Mutations in an antibody Fv against a BolA family protein

The starting design is an antibody Fv modelled on a BolA family transcriptional regulator from Gammaproteobacteria. Nothing here was made or assayed; all structures and binding effects are computed.

Target: MRPNELKSLLETAFPGARIEVASPDDVHFQAVVVAETFAGQATLARHRMVYAALGKRMGGEVHALSLRTLTPAEAEGG

Starting design: VH: EVKLVESGGGLVKPGGSLKLSCAASGFSLSSHSMSWVRQTADKRLEWVASILRLGYTLYSGSVKGRFTISRDIARNILYLQMSSLRSEDTAMYYCARDAFFGYYFDHWGQGTLVTVSS VL: DVVVTQTPLSLPVSLGDQASISCRSSEVFDDEYDFASLEWYLQKPGQSPKLLIYKASNRAPGVPDRFSGSGSGTDFTLKISRVEAEDLGVYYCFDRTSVPYKFGGGTKLEIK

In silico complex, binder last:
């Protein structure tokens, strides 16, 4: 999986979200997802929304994902 | 060799302003998330602010609206603009670098002291 | 907000002892695809903090193998198998699971 492919999948799943994806090896990923839909959600619930959006790709094409899930109120700029 | 050098600390009255600098060498600030962490006299550490690699900024509740983290990529300097300073902002201020791929502080500067006193 | 509780606050030891430091965080978790965002730092007297452990159990480069991190859920432990003089100082855990990020209150490792 390439970083831009993962970014596109996340953009489709979280319309209007701001998304950063990086990977040194196309297997291990770091992602930041800034979305209003995370408001009022605990971090584990936010992560599970992301995992659900990736579906079967989690544990396969996306071998490891270091995730930061933020609301626009928690993150500024970008 | 990665090196971080803070400066700009000093004595300031409550309600005052101060701008801290962190000069980075051995890497580009564009490649790493950066943070300010402060240490009070009782040795407690407090995360203050972060700027993520692509420019997102995060703030602790105690400083949000009063402090601004920023960077000058061309000069490789991280900043913390502090305003509306309070006595509880008195601390040693460290800049810290996150690893290239990760969220953990792999390098810290030596700190700069800010004292807010009447 | 996250509550991070570190115990003990002071840990007197003799050189060569095993030392154990606990960190409990109310929001730290270890899920099926990501490790806990829990770090350990050491601040030696007169120095800035330095990374020991990241992602709960990974030693930073150059950290001796007498240091080990473990734990799951909300409870984490740093162990030093044989304390040396260079290990003295204040140990901090750091939870960055959720904004705002929080340090534990610190544990001072000192000679009896």
């Amino acid at each position: 999986m390439r970083p831009n492919e993962l970014k596109s999948l996340l953009e489709t799943a979280f319309p209007g979200a701001r998304i950063e994806v990086a990977s040194p090896d196309d297997v291990h990923f770091q992602a930041v997802v800034v979305a209003e839909t995370f408001a009022g959600q605990a971090t584990l619930a936010r992560h599970r929304m992301v995992y659900a959006a990736l579906g079967k790709r989690m544990g396969g094409e996306v071998h490891a994902l270091s995730l930061r899930t933020l609301t626009p109120a928690e993150a500024e700029g970008g | 060799e990665v090196k971080l050098v803070e400066s700009g600390g000093g004595l300031v009255k409550p309600g005052g302003s101060l701008k801290l600098s962190c000069a980075a060498s051995g890497f580009s600030l564009s490649s790493h998330s950066m943070s300010w962490v402060r240490q009070t006299a009782d040795k407690r550490l407090e995360w203050v602010a972060s700027i993520l690699r692509l420019g997102y900024t995060l703030y602790s509740g105690s400083v949000k609206g009063r402090f601004t983290i920023s960077r000058d990529i061309a000069r490789n300097i991280l900043y913390l603009q502090m305003s509306s300073l309070r006595s509880e902002d008195t601390a040693m201020y460290y800049c810290a670098r996150d690893a290239f791929f990760g969220y953990y502080f792999d390098h810290w500067g030596q700190g700069t002291l800010v004292t807010v006193s009447s | 907000d996250v509550v991070v509780t570190q115990t003990p606050l002071s840990l007197p030891v003799s050189l060569g002892d095993q030392a154990s430091i606990s960190c409990r965080s109310s929001e730290v978790f270890d899920d099926e695809y990501d490790f806990a965002s829990l770090e350990w730092y050491l601040q030696k007297p007169g120095q800035s903090p330095k990374l020991l452990i990241y992602k709960a159990s990974n030693r930073a480069p150059g950290v001796p193998d007498r240091f080990s991190g473990s734990g799951s859920g909300t409870d984490f432990t740093l162990k030093i198998s044989r304390v040396e003089a260079e290990d003295l100082g204040v140990y901090y855990c750091f939870d960055r699971t959720s904004v705002p990020y929080k340090f534990g209150g610190g544990t001072k490792l000192e000679i009896k």

Binder residues carry H: (heavy) or L: (light), numbered sequentially along each chain; target residues have no prefix. CDR-H2 covers strand residues R18, E20, V32 and V34 and the C-terminal tail. CDR-H3 lies between P24 and R68, across Q30. CDR-L1 meets the helical face at T43, L44, H47 and Y51. Each mutant is built on the reference, the best design so far.

1. It seems from the prediction that H:Y56S/H:L58R, placed in the starting design, is unfavorable to binding. In CDR-H2, H:Y56 packs against R18, V34, G77 and G78, and H:L58 against A75. The mutant cannot be placed with confidence, so its contacts are unknown. Losing the ring or the leucine could each remove nonpolar cover.

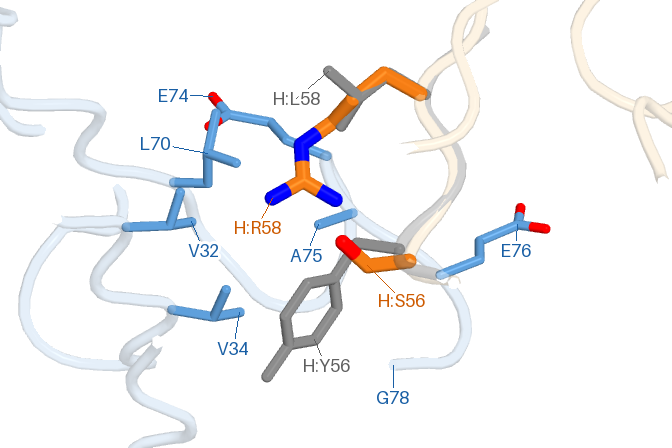
H:Y56S/H:L58R laid onto the reference pose near V34, A75 and G78, with old side chains gray, new ones orange and target residues blue. Each close-up shows one of several predicted models, with close polar atoms joined by dashes; only those that persist from model to model count as bonds in the text.

2. Judged against the reference, H:L52F/H:Y56K confers diminished predicted binding. Again no reliable pose emerges. Phenylalanine may crowd the spot where H:L52 meets V32, and lysine would replace a flat ring with a positive charge near R18.

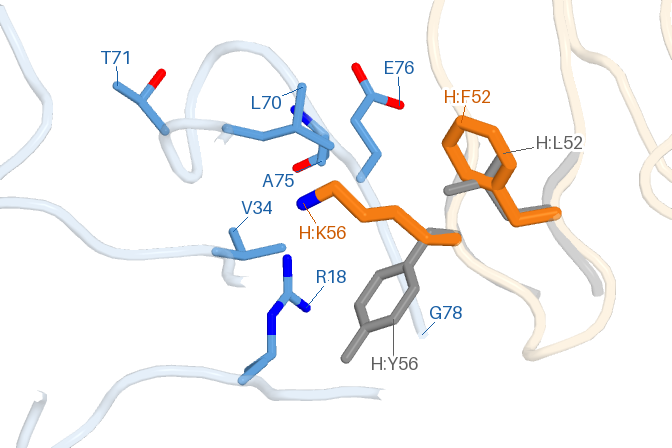
H:L52F/H:Y56K laid onto the reference pose near R18, V34 and L70.

3. H:Y103F/L:F35N is expected to improve binding. Without its hydroxyl, the CDR-H3 ring keeps Q30 and R68 and adds V32 and S66. In CDR-L1, where L:F35 has no stable contact, asparagine hydrogen-bonds to Y51 and the L65 backbone. L:D31 also bonds to H47, which L:F29 leaves. Either mutation could be responsible, and the pair becomes the reference.

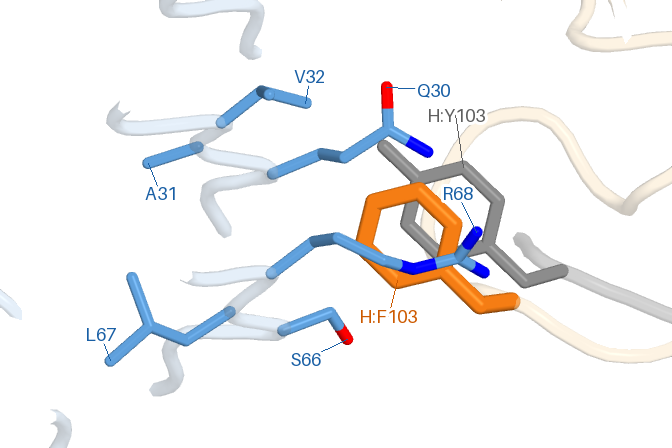
H:Y103F beside Q30, V32, S66 and R68.

4. H:G55L/H:F103L appears unfavorable to binding in the model. Leucine at H:103 holds only Q30, giving up V32, S66 and R68, while H:55 still just grazes the tail. Other contacts shift, including loss of the H:K64 bond to A73. The shorter reach at H:103 is the likelier cost.

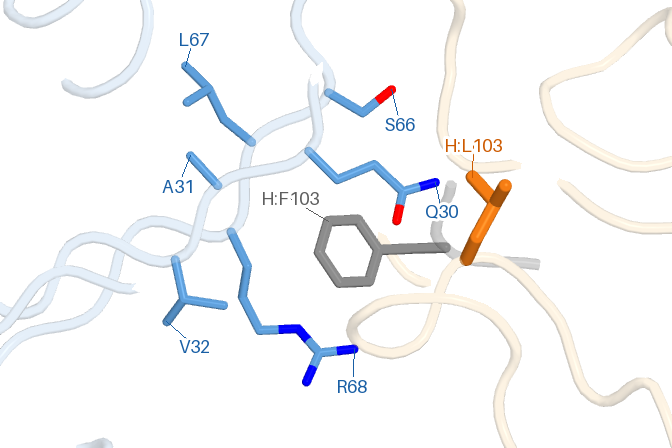
H:F103L beside Q30, V32, S66 and R68.

5. Against the reference, H:F101W/L:S98L confers essentially no change in predicted binding. Tryptophan rests on P24 as phenylalanine does, so the larger ring finds nothing new. L:98, in CDR-L3, stays at the margin near T43, and L:F29 loses L44.

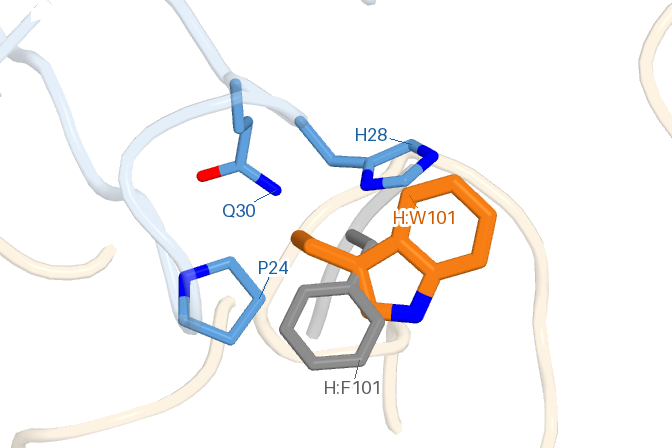
H:F101W near P24, H28 and Q30.

6. H:G55S/L:F29Q is expected to leave binding about as it is. Serine, like glycine, only brushes E76 and G78. Glutamine gives up the packing of L:F29 on L44, but L:D31 moves against that residue and may compensate.

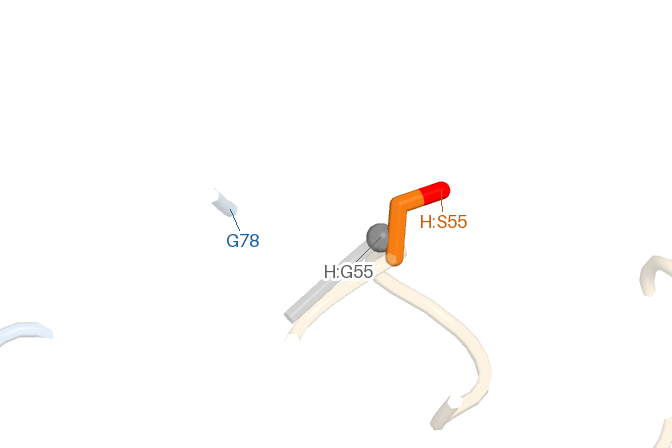
H:G55S near G78.

7. Placed in the reference, H:F101P is predicted to be strongly favorable to binding. Where phenylalanine packs on P24, proline packs on P24, H28 and Q30 and makes backbone hydrogen bonds to Q30 and S66. Neighboring H:F100 settles onto A22, S23 and Q30, although H:G102 loses its Q30 bond and H:R53 its packing on E20. Proline restricts the backbone and probably holds CDR-H3 in a shape that fits the strands. This mutant becomes the reference.

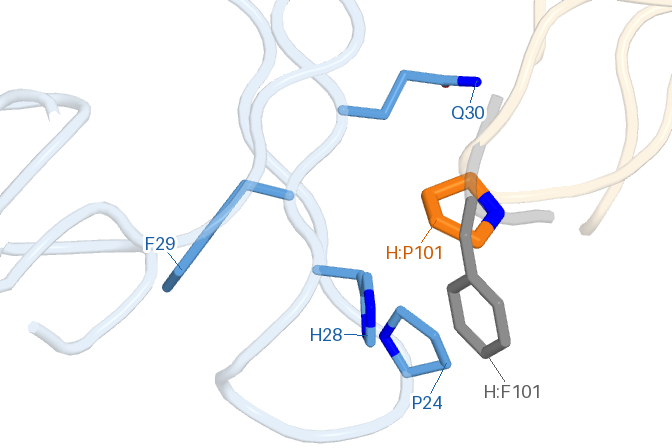
H:F101P near P24, H28, F29 and Q30.

8. Judged against this reference, the reversion H:F103Y confers diminished modelled binding. Both rings pack on Q30, S66 and R68, but H:P101 loses its packing on Q30. The hydroxyl gains no hydrogen bond to the target and may be costly to bury or may nudge the loop. This lone mutation supports a role for phenylalanine in mutant 3.

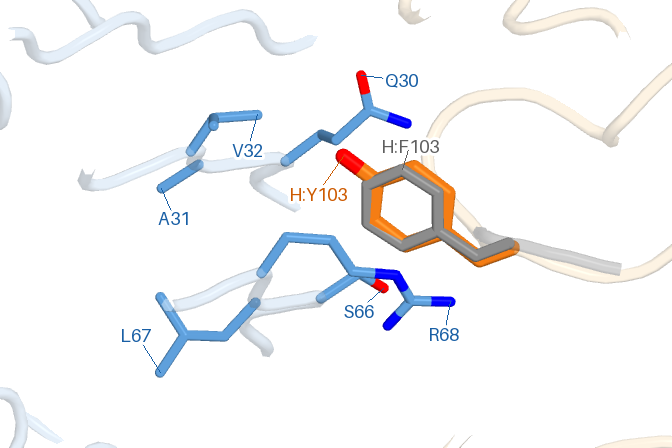
H:F103Y beside Q30, S66 and R68.

9. H:R53F/L:K55Q is expected to leave binding much the same. H:53 trades its salt bridge with E20 for packing on E20, V21, A22, Q30 and V32, while L:55 in CDR-L2 remains barely in reach of S66. Hydrogen bonds rearrange elsewhere, and H:P101 loses its hold on Q30. Gains and losses seem to cancel, so the reference stands.

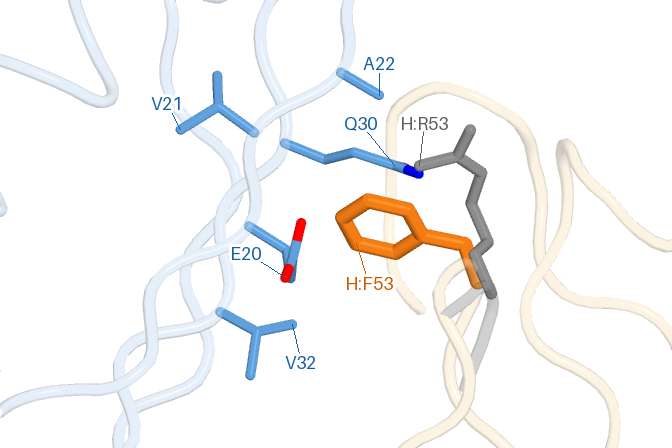
H:R53F near E20, A22, Q30 and V32.

10. The model suggests that H:L52I/L:T97S is unfavorable to binding. Isoleucine still packs on V32, so the contacts say little about H:52. In CDR-L3, serine keeps the backbone bond to T43 but loses threonine's packing there. The missing methyl group may matter, as may the different branching of isoleucine.

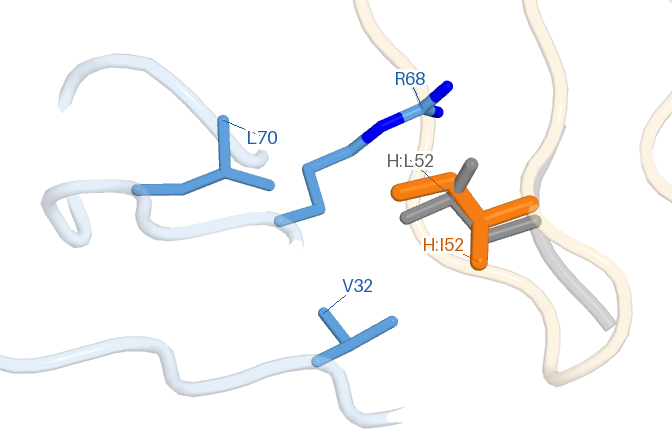
H:L52I near V32, R68 and L70.

11. Relative to the reference, H:F100V/H:P101Y confers greatly diminished predicted binding. Valine scarcely reaches Q30, whereas H:F100 covers A22, S23, P24 and Q30. Tyrosine takes over A22 through P24 but lacks proline's packing on H28 and Q30 and its backbone bonds. Covering the target loop alone is apparently no substitute for engaging the strands.

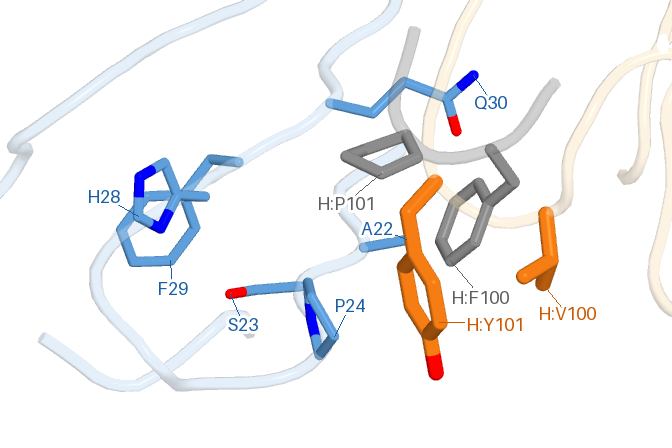
H:F100V/H:P101Y near A22, P24, H28 and Q30.

12. L:D34S is expected to leave binding about unchanged. This CDR-L1 aspartate only skims Y51 and L65, and serine makes no lasting contact. The carboxylate seems to contribute little.

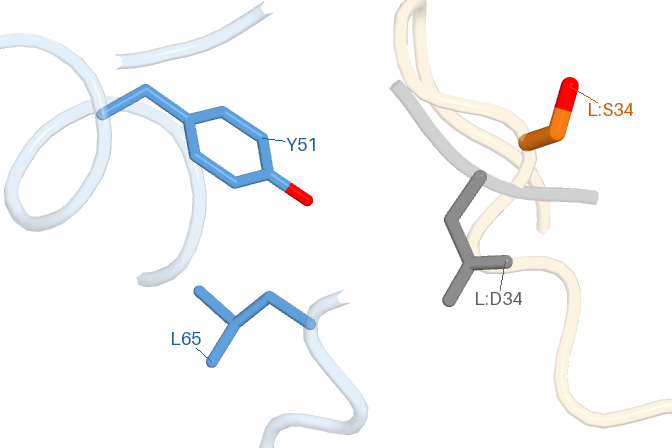
L:D34S near Y51 and L65.

13. In the reference, H:G55N/H:L58T seems inconsequential for predicted binding. Asparagine stays at the edge of the tail. Threonine largely gives up leucine's packing on L70 and A75, and L:R96 stops packing on R68. Both mutated sites look tolerant of a small polar residue.

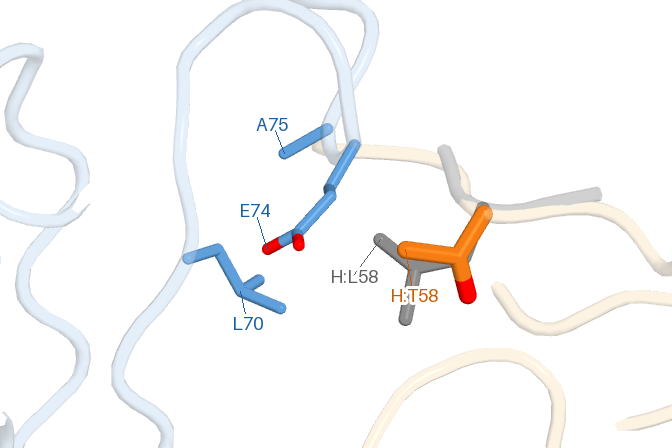
H:L58T near L70, E74 and A75.

14. Compared with the reference, H:F103S/L:D34L confers much weaker computed binding. Serine hydrogen-bonds to R68 but abandons the ring's packing on Q30, S66 and R68. H:D98 gains a salt bridge with R68, while L:E32 loses one with R48 and H:P101 its packing on Q30. L:L34 makes no stable contact. Given mutant 12, the missing ring is the likelier cause, and new polar contacts do not make up the loss.

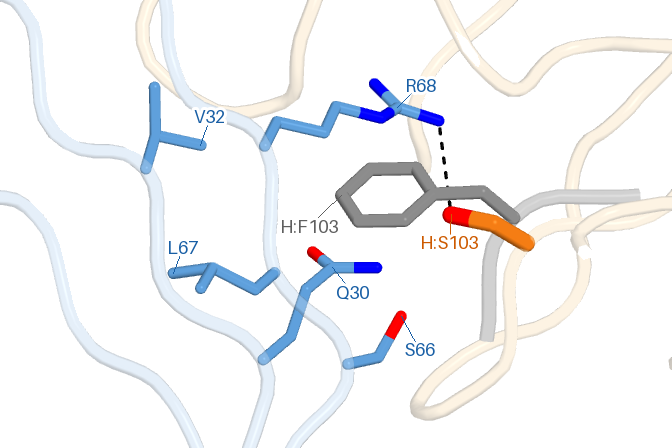
H:F103S beside Q30, S66 and R68.

15. H:P101A/H:F103Y is expected to weaken binding greatly. Tyrosine keeps the ring's contacts, but alanine touches only P24 and lacks the backbone bonds to Q30 and S66. H:F100 also lifts off Q30. The drop exceeds that for H:F103Y alone, which suggests that proline offers more than small size.

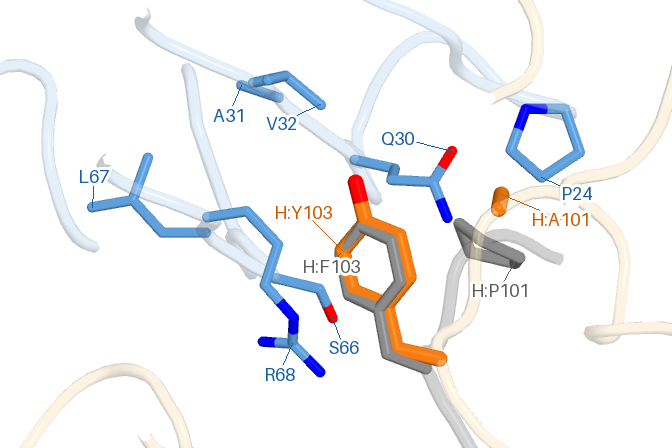
H:P101A/H:F103Y near P24, Q30, S66 and R68.

16. It seems from the prediction that H:Y56W/L:R96S is favorable to binding. Tryptophan gives up tyrosine's hydrogen bond to R18 but keeps its packing and extends it to E76. In CDR-L3, L:R96 presses a positive charge against R68; serine instead hydrogen-bonds to R68, including through the backbone. H:G102 regains its Q30 bond. Broader packing and relief of repulsion are both plausible causes, and the pair becomes the reference.

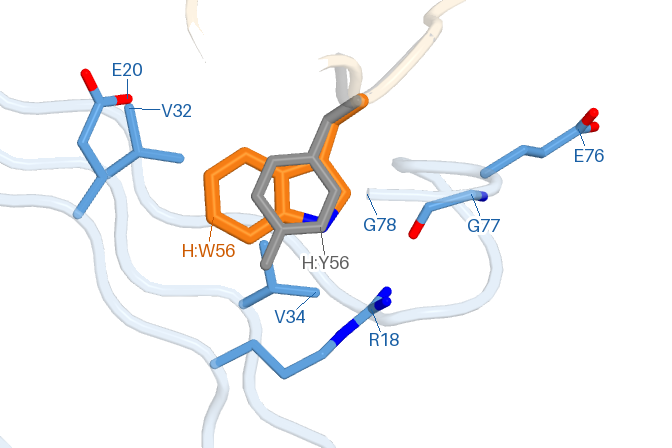
H:Y56W near R18, V34, E76 and G78.

17. Judged against the new reference, H:Y59I/L:F29W confers little change in predicted binding. H:Y59 packs on E76 and L:F29 on T43, L44 and H47, and neither replacement keeps a stable contact. H:W56, H:K64 and L:S96 also loosen. The contacts do not explain why this costs so little.

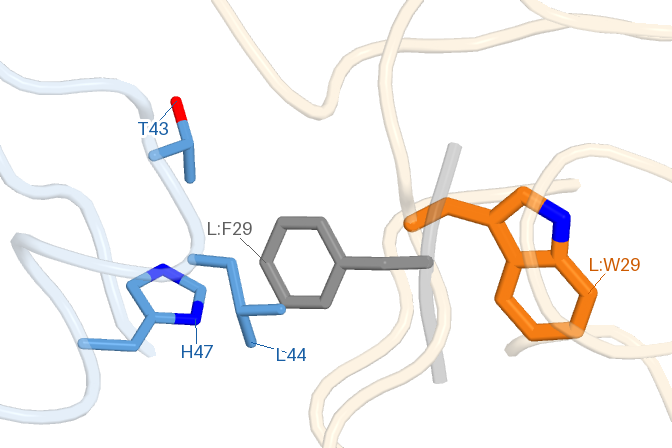
L:F29W near T43, L44 and H47.

18. H:P101F/L:D31E is expected to weaken binding. Phenylalanine packs on P24, H28 and F29 but lacks proline's backbone bonds, and H:F100 trades packing on S23 and Q30 for a backbone bond to Q30. The longer glutamate loses the hydrogen bond and packing that L:D31 makes with Y51. Both changes may contribute.

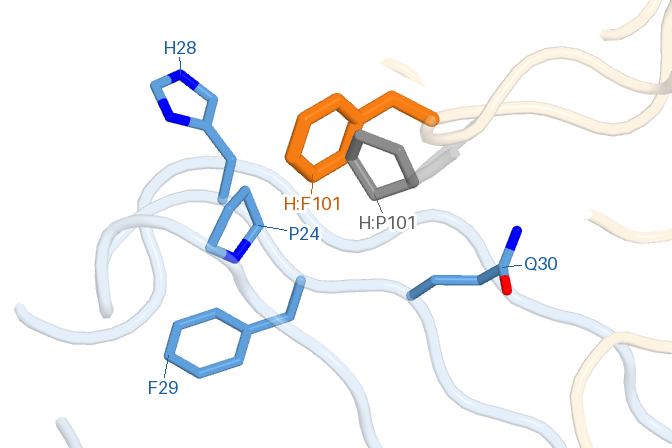
H:P101F near P24, H28, F29 and Q30.

The best design overall is mutant 16, carrying H:Y56W/H:F101P/H:Y103F/L:F35N/L:R96S. Its interface is modelled with confidence, and its predicted binding is far better than that of the start.

Final design: VH: EVKLVESGGGLVKPGGSLKLSCAASGFSLSSHSMSWVRQTADKRLEWVASILRLGWTLYSGSVKGRFTISRDIARNILYLQMSSLRSEDTAMYYCARDAFPGFYFDHWGQGTLVTVSS VL: DVVVTQTPLSLPVSLGDQASISCRSSEVFDDEYDNASLEWYLQKPGQSPKLLIYKASNRAPGVPDRFSGSGSGTDFTLKISRVEAEDLGVYYCFDSTSVPYKFGGGTKLEIK

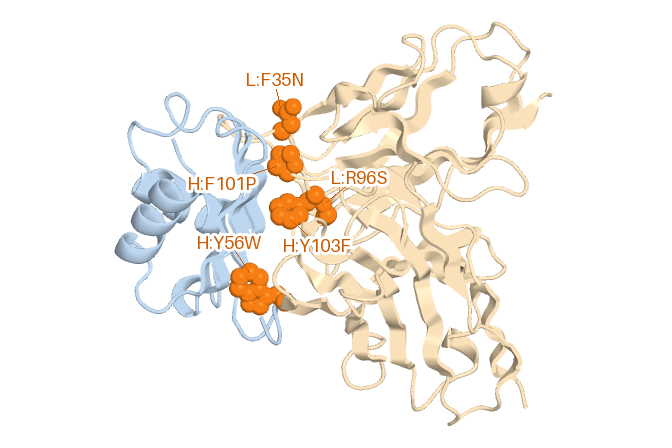
The final complex, with the target pale blue, the binder pale orange and side chains that differ from the start as orange spheres.

The predictions favor, above all, a CDR-H3 fitted to the strands around Q30. Proline at H:101 has the clearest support, with phenylalanine at H:103 over Q30, S66 and R68. Even tyrosine is less favored at H:103, and mutants with leucine or serine there fare poorly. H:F100 completes the cover from A22 to P24.

On evidence from paired mutations, the predictions also favor a large aromatic at H:56 between R18, V34 and the tail, a small uncharged hydrogen-bonding residue at L:96 facing R68, and asparagine at L:35. They lean toward keeping H:L52 on V32, L:T97 on T43 and L:D31 at Y51. H:53, H:55, H:58, H:59, L:29, L:34, L:55 and L:98 each accept some substitution with little predicted effect. The changes to avoid are replacing the CDR-H3 proline, stripping the rings from H:56, H:100 or H:103, and setting positive charge against R18 or R68.